# Tuning a nanobody against a DGC domain protein

The target is a DGC domain protein from the archaeal order Methanomicrobiales, possibly one domain of a longer chain.

Target sequence: MAFTVITCSGVSNTGKLTAQTGPALMRRCGGRIEACIAATRPTAALETAVRHADRILVLDGCGDCCGRKKLRALGVEPHLHIVATDCGIVKNGMAEPRFDEIERLSAAVMDAIRG

Starting nanobody: EVQVVESGGGLVQPGGSLRLSCAASGFTFSFSRADVGWYRQAPGNQHERVAIIFSNGVTIYPDSVKGRFTISRDNAKNTGYLQMNSLKSEDTAVYYCATFFEVSDGTYLAYWGQGTQVTVSS

The predicted pose of the binder on its target:
Amino acid sequence: MAFTVITCSGVSNTGKLTAQTGPALMRRCGGRIEACIAATRPTAALETAVRHADRILVLDGCGDCCGRKKLRALGVEPHLHIVATDCGIVKNGMAEPRFDEIERLSAAVMDAIRG
Amino acid sequence: EVQVVESGGGLVQPGGSLRLSCAASGFTFSFSRADVGWYRQAPGNQHERVAIIFSNGVTIYPDSVKGRFTISRDNAKNTGYLQMNSLKSEDTAVYYCATFFEVSDGTYLAYWGQGTQVTVSS
């Protein structure tokens, strides 16, 4: 059972973190994540990704939950929703994500999809 | 249709070497834009990534194989390679190749081969 990850991909450090973490997870997780797309993509691309998804994970950077809000506008509820700031990552302007932040968020996602 | 096919597996004694190949075809994009990874799965275990080479040539290995395994690519042949040296019994697994790239609508996708068996006897 595989996930499609939809990332917030905003301009903040935590938004950029989601954009970098999605593809990194695909490369780590041995097929349990089969696709990754940014919520900033056109609605038609998001609808196609959702239609083909077995399960949906939304990865948001902060409590604004831009990725989840975008899916709700499409009438879609994610199977899993993870927010980077809930995982101990601090919002810090438009700073570049650090490797340790990518590792921390990746670990939280891997724990959540463990099955 | 996109195809990824592994070859080069087999039976080898501890301390031996094998070279795996990962032939990719059917893409509308250049293989040079893809990232290529090798993964293995032993019975009862999860997939473990053993090497990745990015489109820019950067490579990453876990500690379990670092210094023993080398990933490479030949973009002209649409082929990735995994050179495995100093093989140990714990390297016994089915080895899978995966290619990753962003398609035109911005979706990042993975294409997986069917796997090739590597058995290190003893």

The site spans a target helix carrying Pro23, Met26 and Arg27, a loop around Gly30, and a strand around Cys36. Numbering is sequential along each chain, not an antibody scheme, and residues belong to the nanobody unless marked as the target's.

All structures and outcomes here are computed rather than measured. Each design modifies the current lead, initially the starting nanobody.

## Gly106→Val

Can this CDR3 glycine become a branched residue?

Result: The calculation strongly disfavors it. Gly106 only grazes target Cys36, Ile37 and Arg41, and with valine no reliable binding arrangement emerges. The loop may need glycine's small size or flexibility.

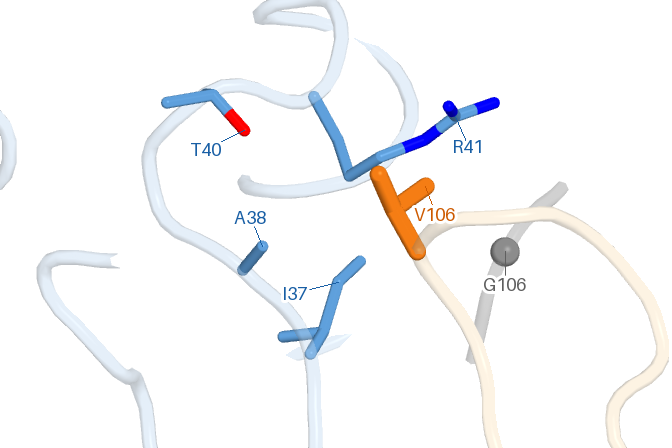
Gly106→Val overlaid on the lead's pose, old residue gray and new orange, with target Ile37, Ala38 and Arg41 in blue. Here and below, any dashes link polar atoms that lie close in one sampled model; a bond that most other predictions lack is treated as absent in the text.

## Gly106→Ser

What about the smaller serine?

Result: Predicted affinity is much lower. Glycine's light touch on the target strand gives way to an uncertain placement, suggesting that even a small side chain is costly here.

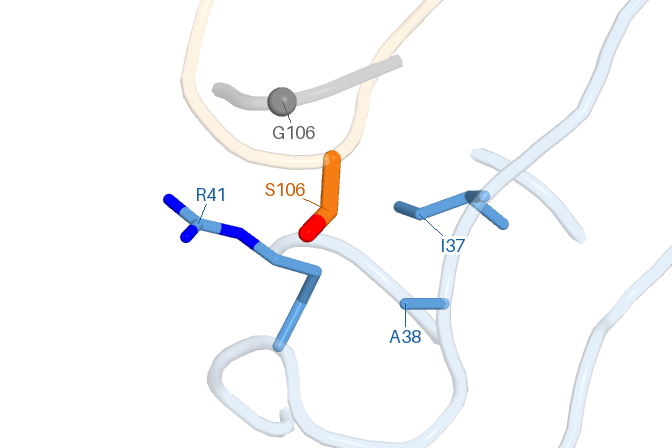
Gly106→Ser overlaid on the lead's pose, beside target Ile37, Ala38 and Arg41.

## Phe100→Asp

How does an acid fare at this CDR3 position?

Result: It underperforms badly in silico. Phe100 rests against target Met26 and Arg27. Aspartate could in principle pair with the arginine, but no convincing complex forms, perhaps because the ring's nonpolar surface matters more.

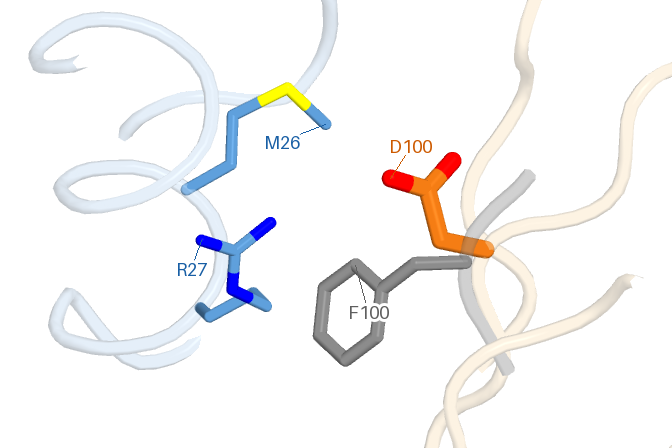
Phe100→Asp overlaid on the lead's pose, with target Met26 and Arg27.

## Asp35→Ile, Phe100→Arg and Asp105→Tyr

What if two acids go and an arginine arrives?

Result: The predicted effect is strongly negative. In the lead, CDR1's Asp35 forms a salt bridge with target Arg27, Phe100 lies against that arginine, and Asp105's backbone hydrogen-bonds to target Arg41. The variant has no dependable pose. Charge repulsion near target Arg27 is plausible, but no replacement can be blamed alone.

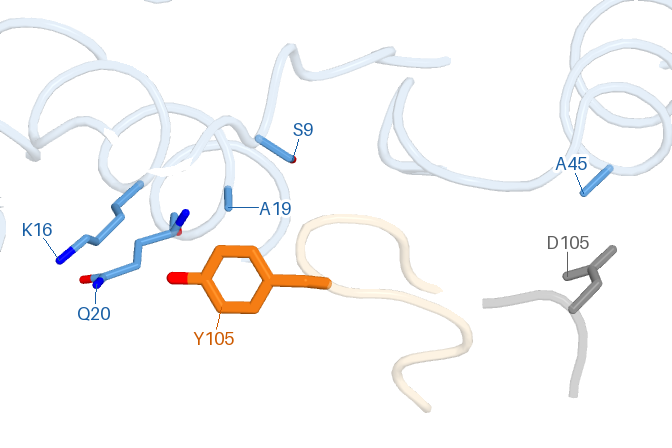
Asp105→Tyr overlaid on the lead's pose, with target Lys16, Gln20 and Ala45.

## Ile52→Tyr, Tyr108→Met and Ala110→Phe

Can the aromatic rings be redistributed?

Result: This combination is heavily disfavored by the calculation. Beforehand, CDR2's Ile52 touches target Arg27, Tyr108 covers target Pro23, Met26 and Cys36, and Ala110 skims target Met26 and Glu34. Afterward the nanobody cannot be placed reliably, so the cause stays unresolved.

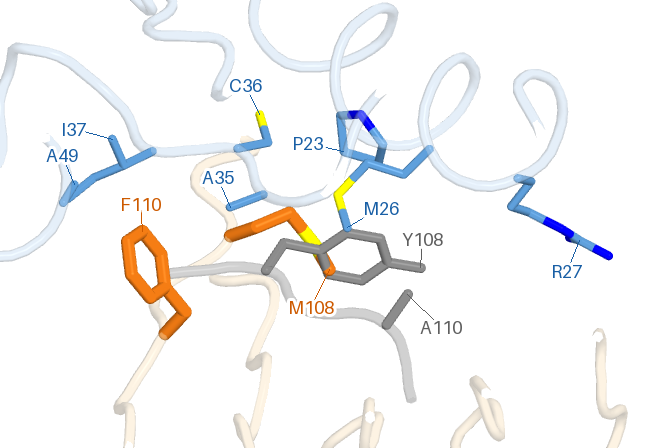
Tyr108→Met and Ala110→Phe, with target Pro23, Met26, Arg27 and Cys36.

## Asp105→His

What does histidine do at this CDR3 position?

Result: Predicted affinity is lower. Asp105 touches target Ala45 and bonds to target Arg41, while the variant's placement is uncertain. Since that bond uses the nanobody's backbone, the contacts do not readily explain the loss.

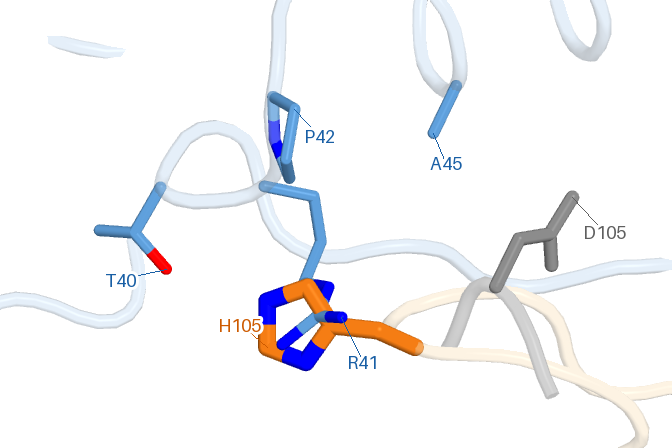
Asp105→His overlaid on the lead's pose, near target Arg41 and Ala45.

## Phe100→Leu

Can leucine stand in for the ring?

Result: It underperforms in silico, though less severely than aspartate. No trustworthy pose shows leucine taking over the contacts with target Met26 and Arg27. Nonpolar character seems to help, with a broad, flat ring fitting better.

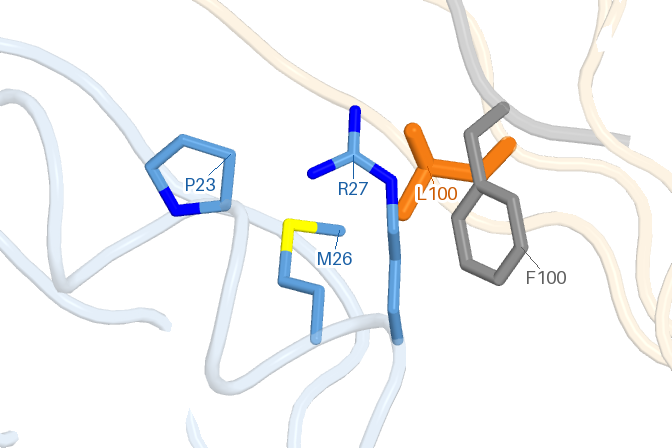
Phe100→Leu, with target Pro23, Met26 and Arg27.

## Thr107→Val

What happens when a CDR3 hydroxyl becomes a methyl?

Result: The predicted effect is positive, and this becomes the current lead. Threonine only brushes the target strand, whereas valine settles against target Ile37 and Arg41, probably because it better suits their hydrocarbon portions. Gly106 gains a backbone hydrogen bond with target Ala38, although Asp105 leaves target Ala45 and Tyr108 loses a hydrogen bond to target Arg27.

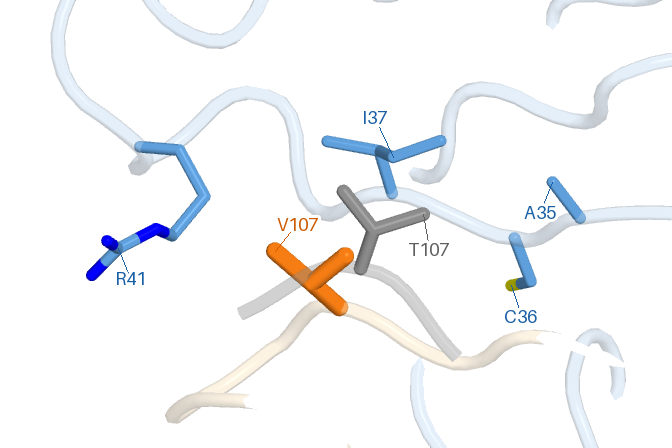
Thr107→Val, with target Ala35, Cys36, Ile37 and Arg41.

## Asp35→Phe, Phe100→Gln and Tyr108→Leu

What if CDR1 gains a ring while CDR3 gives up two?

Result: Predicted affinity is far lower. The replacements remove the acid paired with target Arg27 and the rings lying on target Met26, and no credible pose remains. Any of them could contribute.

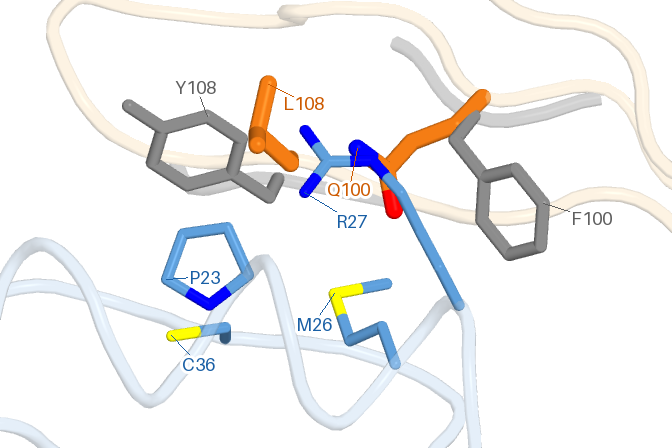
Tyr108→Leu and Phe100→Gln overlaid on the lead's pose, with target Pro23, Met26 and Arg27.

## Ala110→Ser

Does a hydroxyl near the end of CDR3 matter?

Result: The calculation favors it, so Ser110 joins Val107 in the current lead. Serine keeps alanine's backbone hydrogen bond with target Glu34 and adds a side-chain bond to the same residue's backbone, which may secure the loop. Elsewhere, framework Tyr39 meets target Gly30 and framework Arg49 bonds to target Arg27's backbone, while Leu109 loses touch with target Ala35.

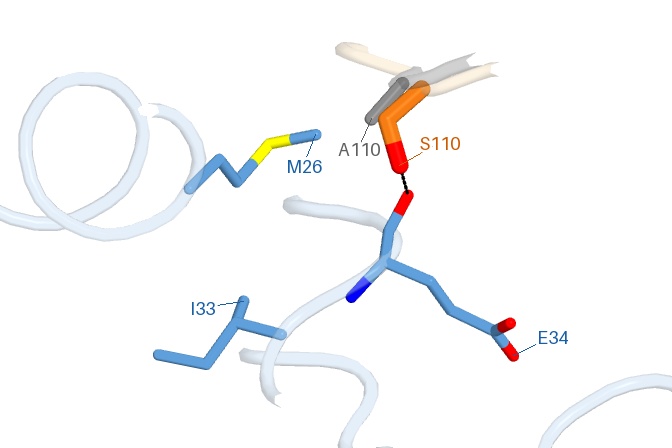
Ala110→Ser, with target Met26, Ile33 and Glu34.

## Asp35→Gln, Ile52→His and Tyr108→Pro

How does one replacement in each CDR fare?

Result: The design underperforms by a wide margin in silico, with no reliable pose. Glutamine lacks the charge that pairs with target Arg27, and histidine alters another contact with that arginine. Proline lacks a backbone NH, which could disrupt pairing with target Cys36. These effects cannot be separated.

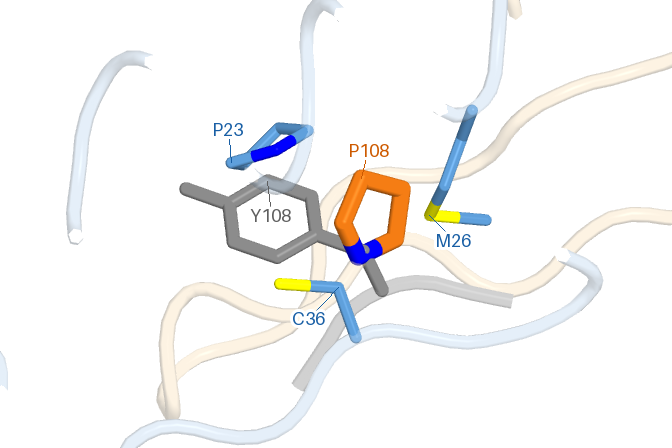
Tyr108→Pro overlaid on the lead's pose, with target Pro23, Met26 and Cys36.

## Ile60→Glu, Tyr108→Trp and Ser110→Ala

What comes of a CDR2 acid, a larger ring and a return to alanine?

Result: Predicted affinity is essentially unchanged, and the current lead stays. Neither residue at position 60 contacts the target steadily. Trp108 keeps tyrosine's contacts except the packing against target Cys36. Ala110 trades the hydroxyl bond for packing against target Glu34, and Leu109 regains target Ala35. Gains and losses may cancel.

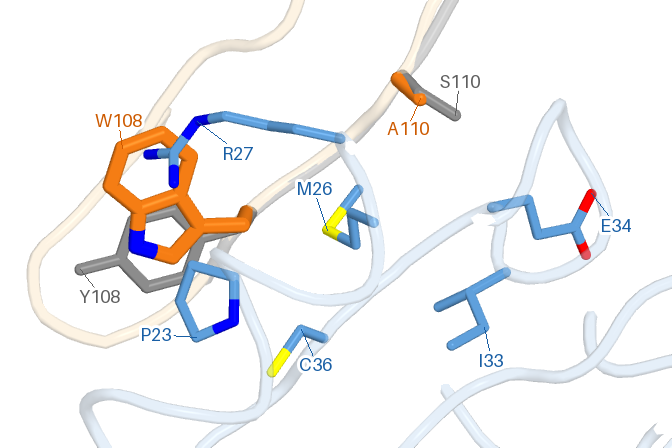
Tyr108→Trp and Ser110→Ala, with target Pro23, Met26, Glu34 and Cys36.

## Tyr108→Leu

What does leucine do here on its own?

Result: It is strongly disfavored by the calculation. Leucine still touches target Pro23 and Met26 and keeps the backbone bond with target Cys36, but no longer packs against that cysteine. Arg49 and Phe54 lose their contacts with target Arg27, though Leu109 recovers target Ala35. A ring may help seat the wider interface.

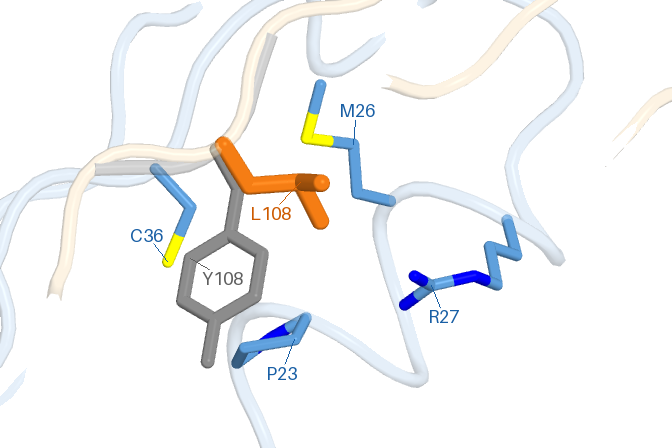
Tyr108→Leu, with target Pro23, Met26, Arg27 and Cys36.

## Gly106→Tyr

Can the current lead take a ring at position 106?

Result: The predicted effect is negative. Tyrosine preserves the backbone bond with target Ala38 and adds packing there, so the contacts do not explain the drop. As with valine and serine, losing glycine's backbone freedom may be the cost.

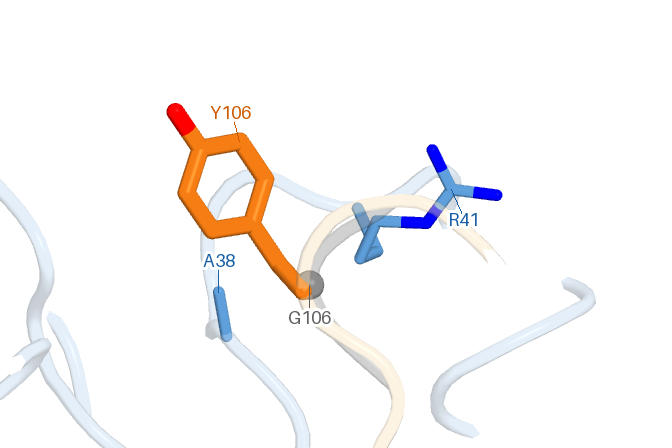
Gly106→Tyr, with target Ala38 and Arg41.

## Tyr108→Val

How does a compact, branched side chain do at 108?

Result: Predicted affinity is much lower. Valine retains contact with target Pro23 and Met26 and the backbone bond, but packing against target Cys36 disappears and Phe54 leaves target Arg27. Like leucine, it probably offers too little surface.

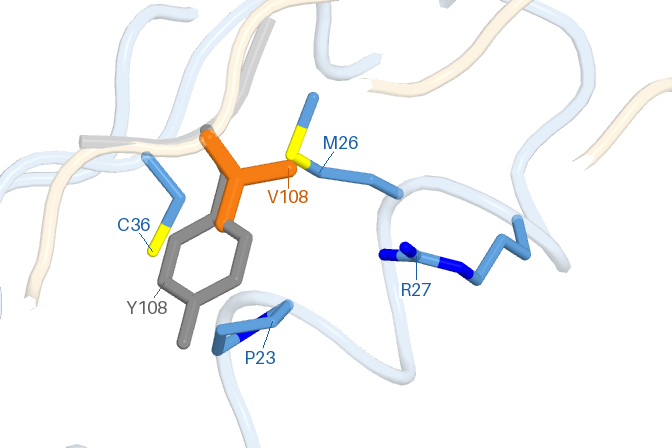
Tyr108→Val, with target Pro23, Met26, Arg27 and Cys36.

## Phe54→Met, Ile60→Glu and Tyr108→Trp

What if Glu60 and Trp108 come with a CDR2 methionine, while Ser110 stays?

Result: The design outperforms the current lead in silico, and all three replacements are kept. Met54 lies against target Arg27 as phenylalanine does, and Glu60 makes no lasting contact. Trp108 covers target Pro23 and Met26 and keeps the backbone bond with target Cys36. It loses the packing against that cysteine just as leucine and valine do, suggesting that a broad ring matters more than that contact. The contacts do not explain the gain, and no replacement earns sole credit.

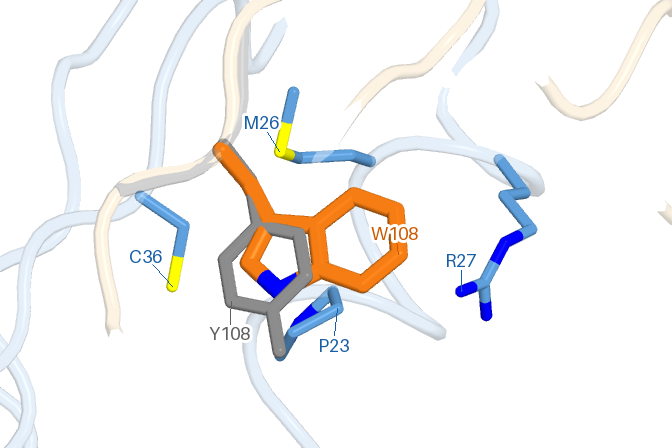
Tyr108→Trp, with target Pro23, Met26, Arg27 and Cys36.

## What this target wants from a binder

The best design carries Phe54→Met, Ile60→Glu, Thr107→Val, Tyr108→Trp and Ala110→Ser. Its predicted affinity is far higher than the starting nanobody's, though confidence in the modelled interface is moderate.

Final sequence: EVQVVESGGGLVQPGGSLRLSCAASGFTFSFSRADVGWYRQAPGNQHERVAIIMSNGVTEYPDSVKGRFTISRDNAKNTGYLQMNSLKSEDTAVYYCATFFEVSDGVWLSYWGQGTQVTVSS

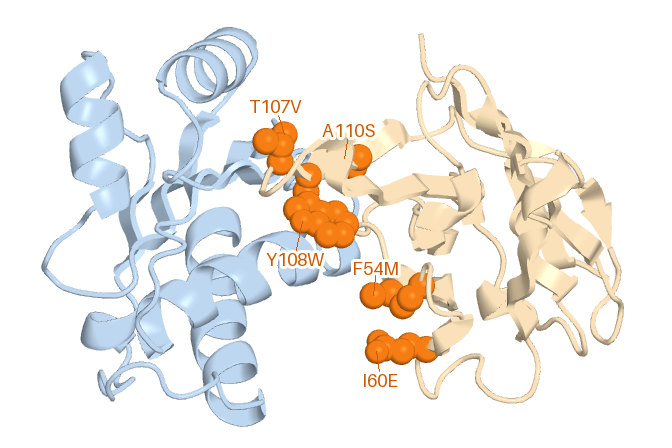
The final complex, with the target pale blue, the nanobody pale orange and side chains that differ from the start as orange spheres.

The predictions favor a binder that surrounds target Arg27, with an acid at 35, nonpolar side chains at 52 and 54, and phenylalanine at 100. Of these, only position 100 is tested alone. Framework Tyr39, His47 and Trp112 cover the target loop around Gly30.

They also favor a CDR3 that pairs backbone to backbone along target Glu34, Cys36 and Ala38. That stretch does best with glycine at 106, valine at 107, a large aromatic at 108 and serine at 110. The replacements to avoid, by the same calculations, are a side chain at 106, histidine at 105, and anything that strips the ring from 100 or 108.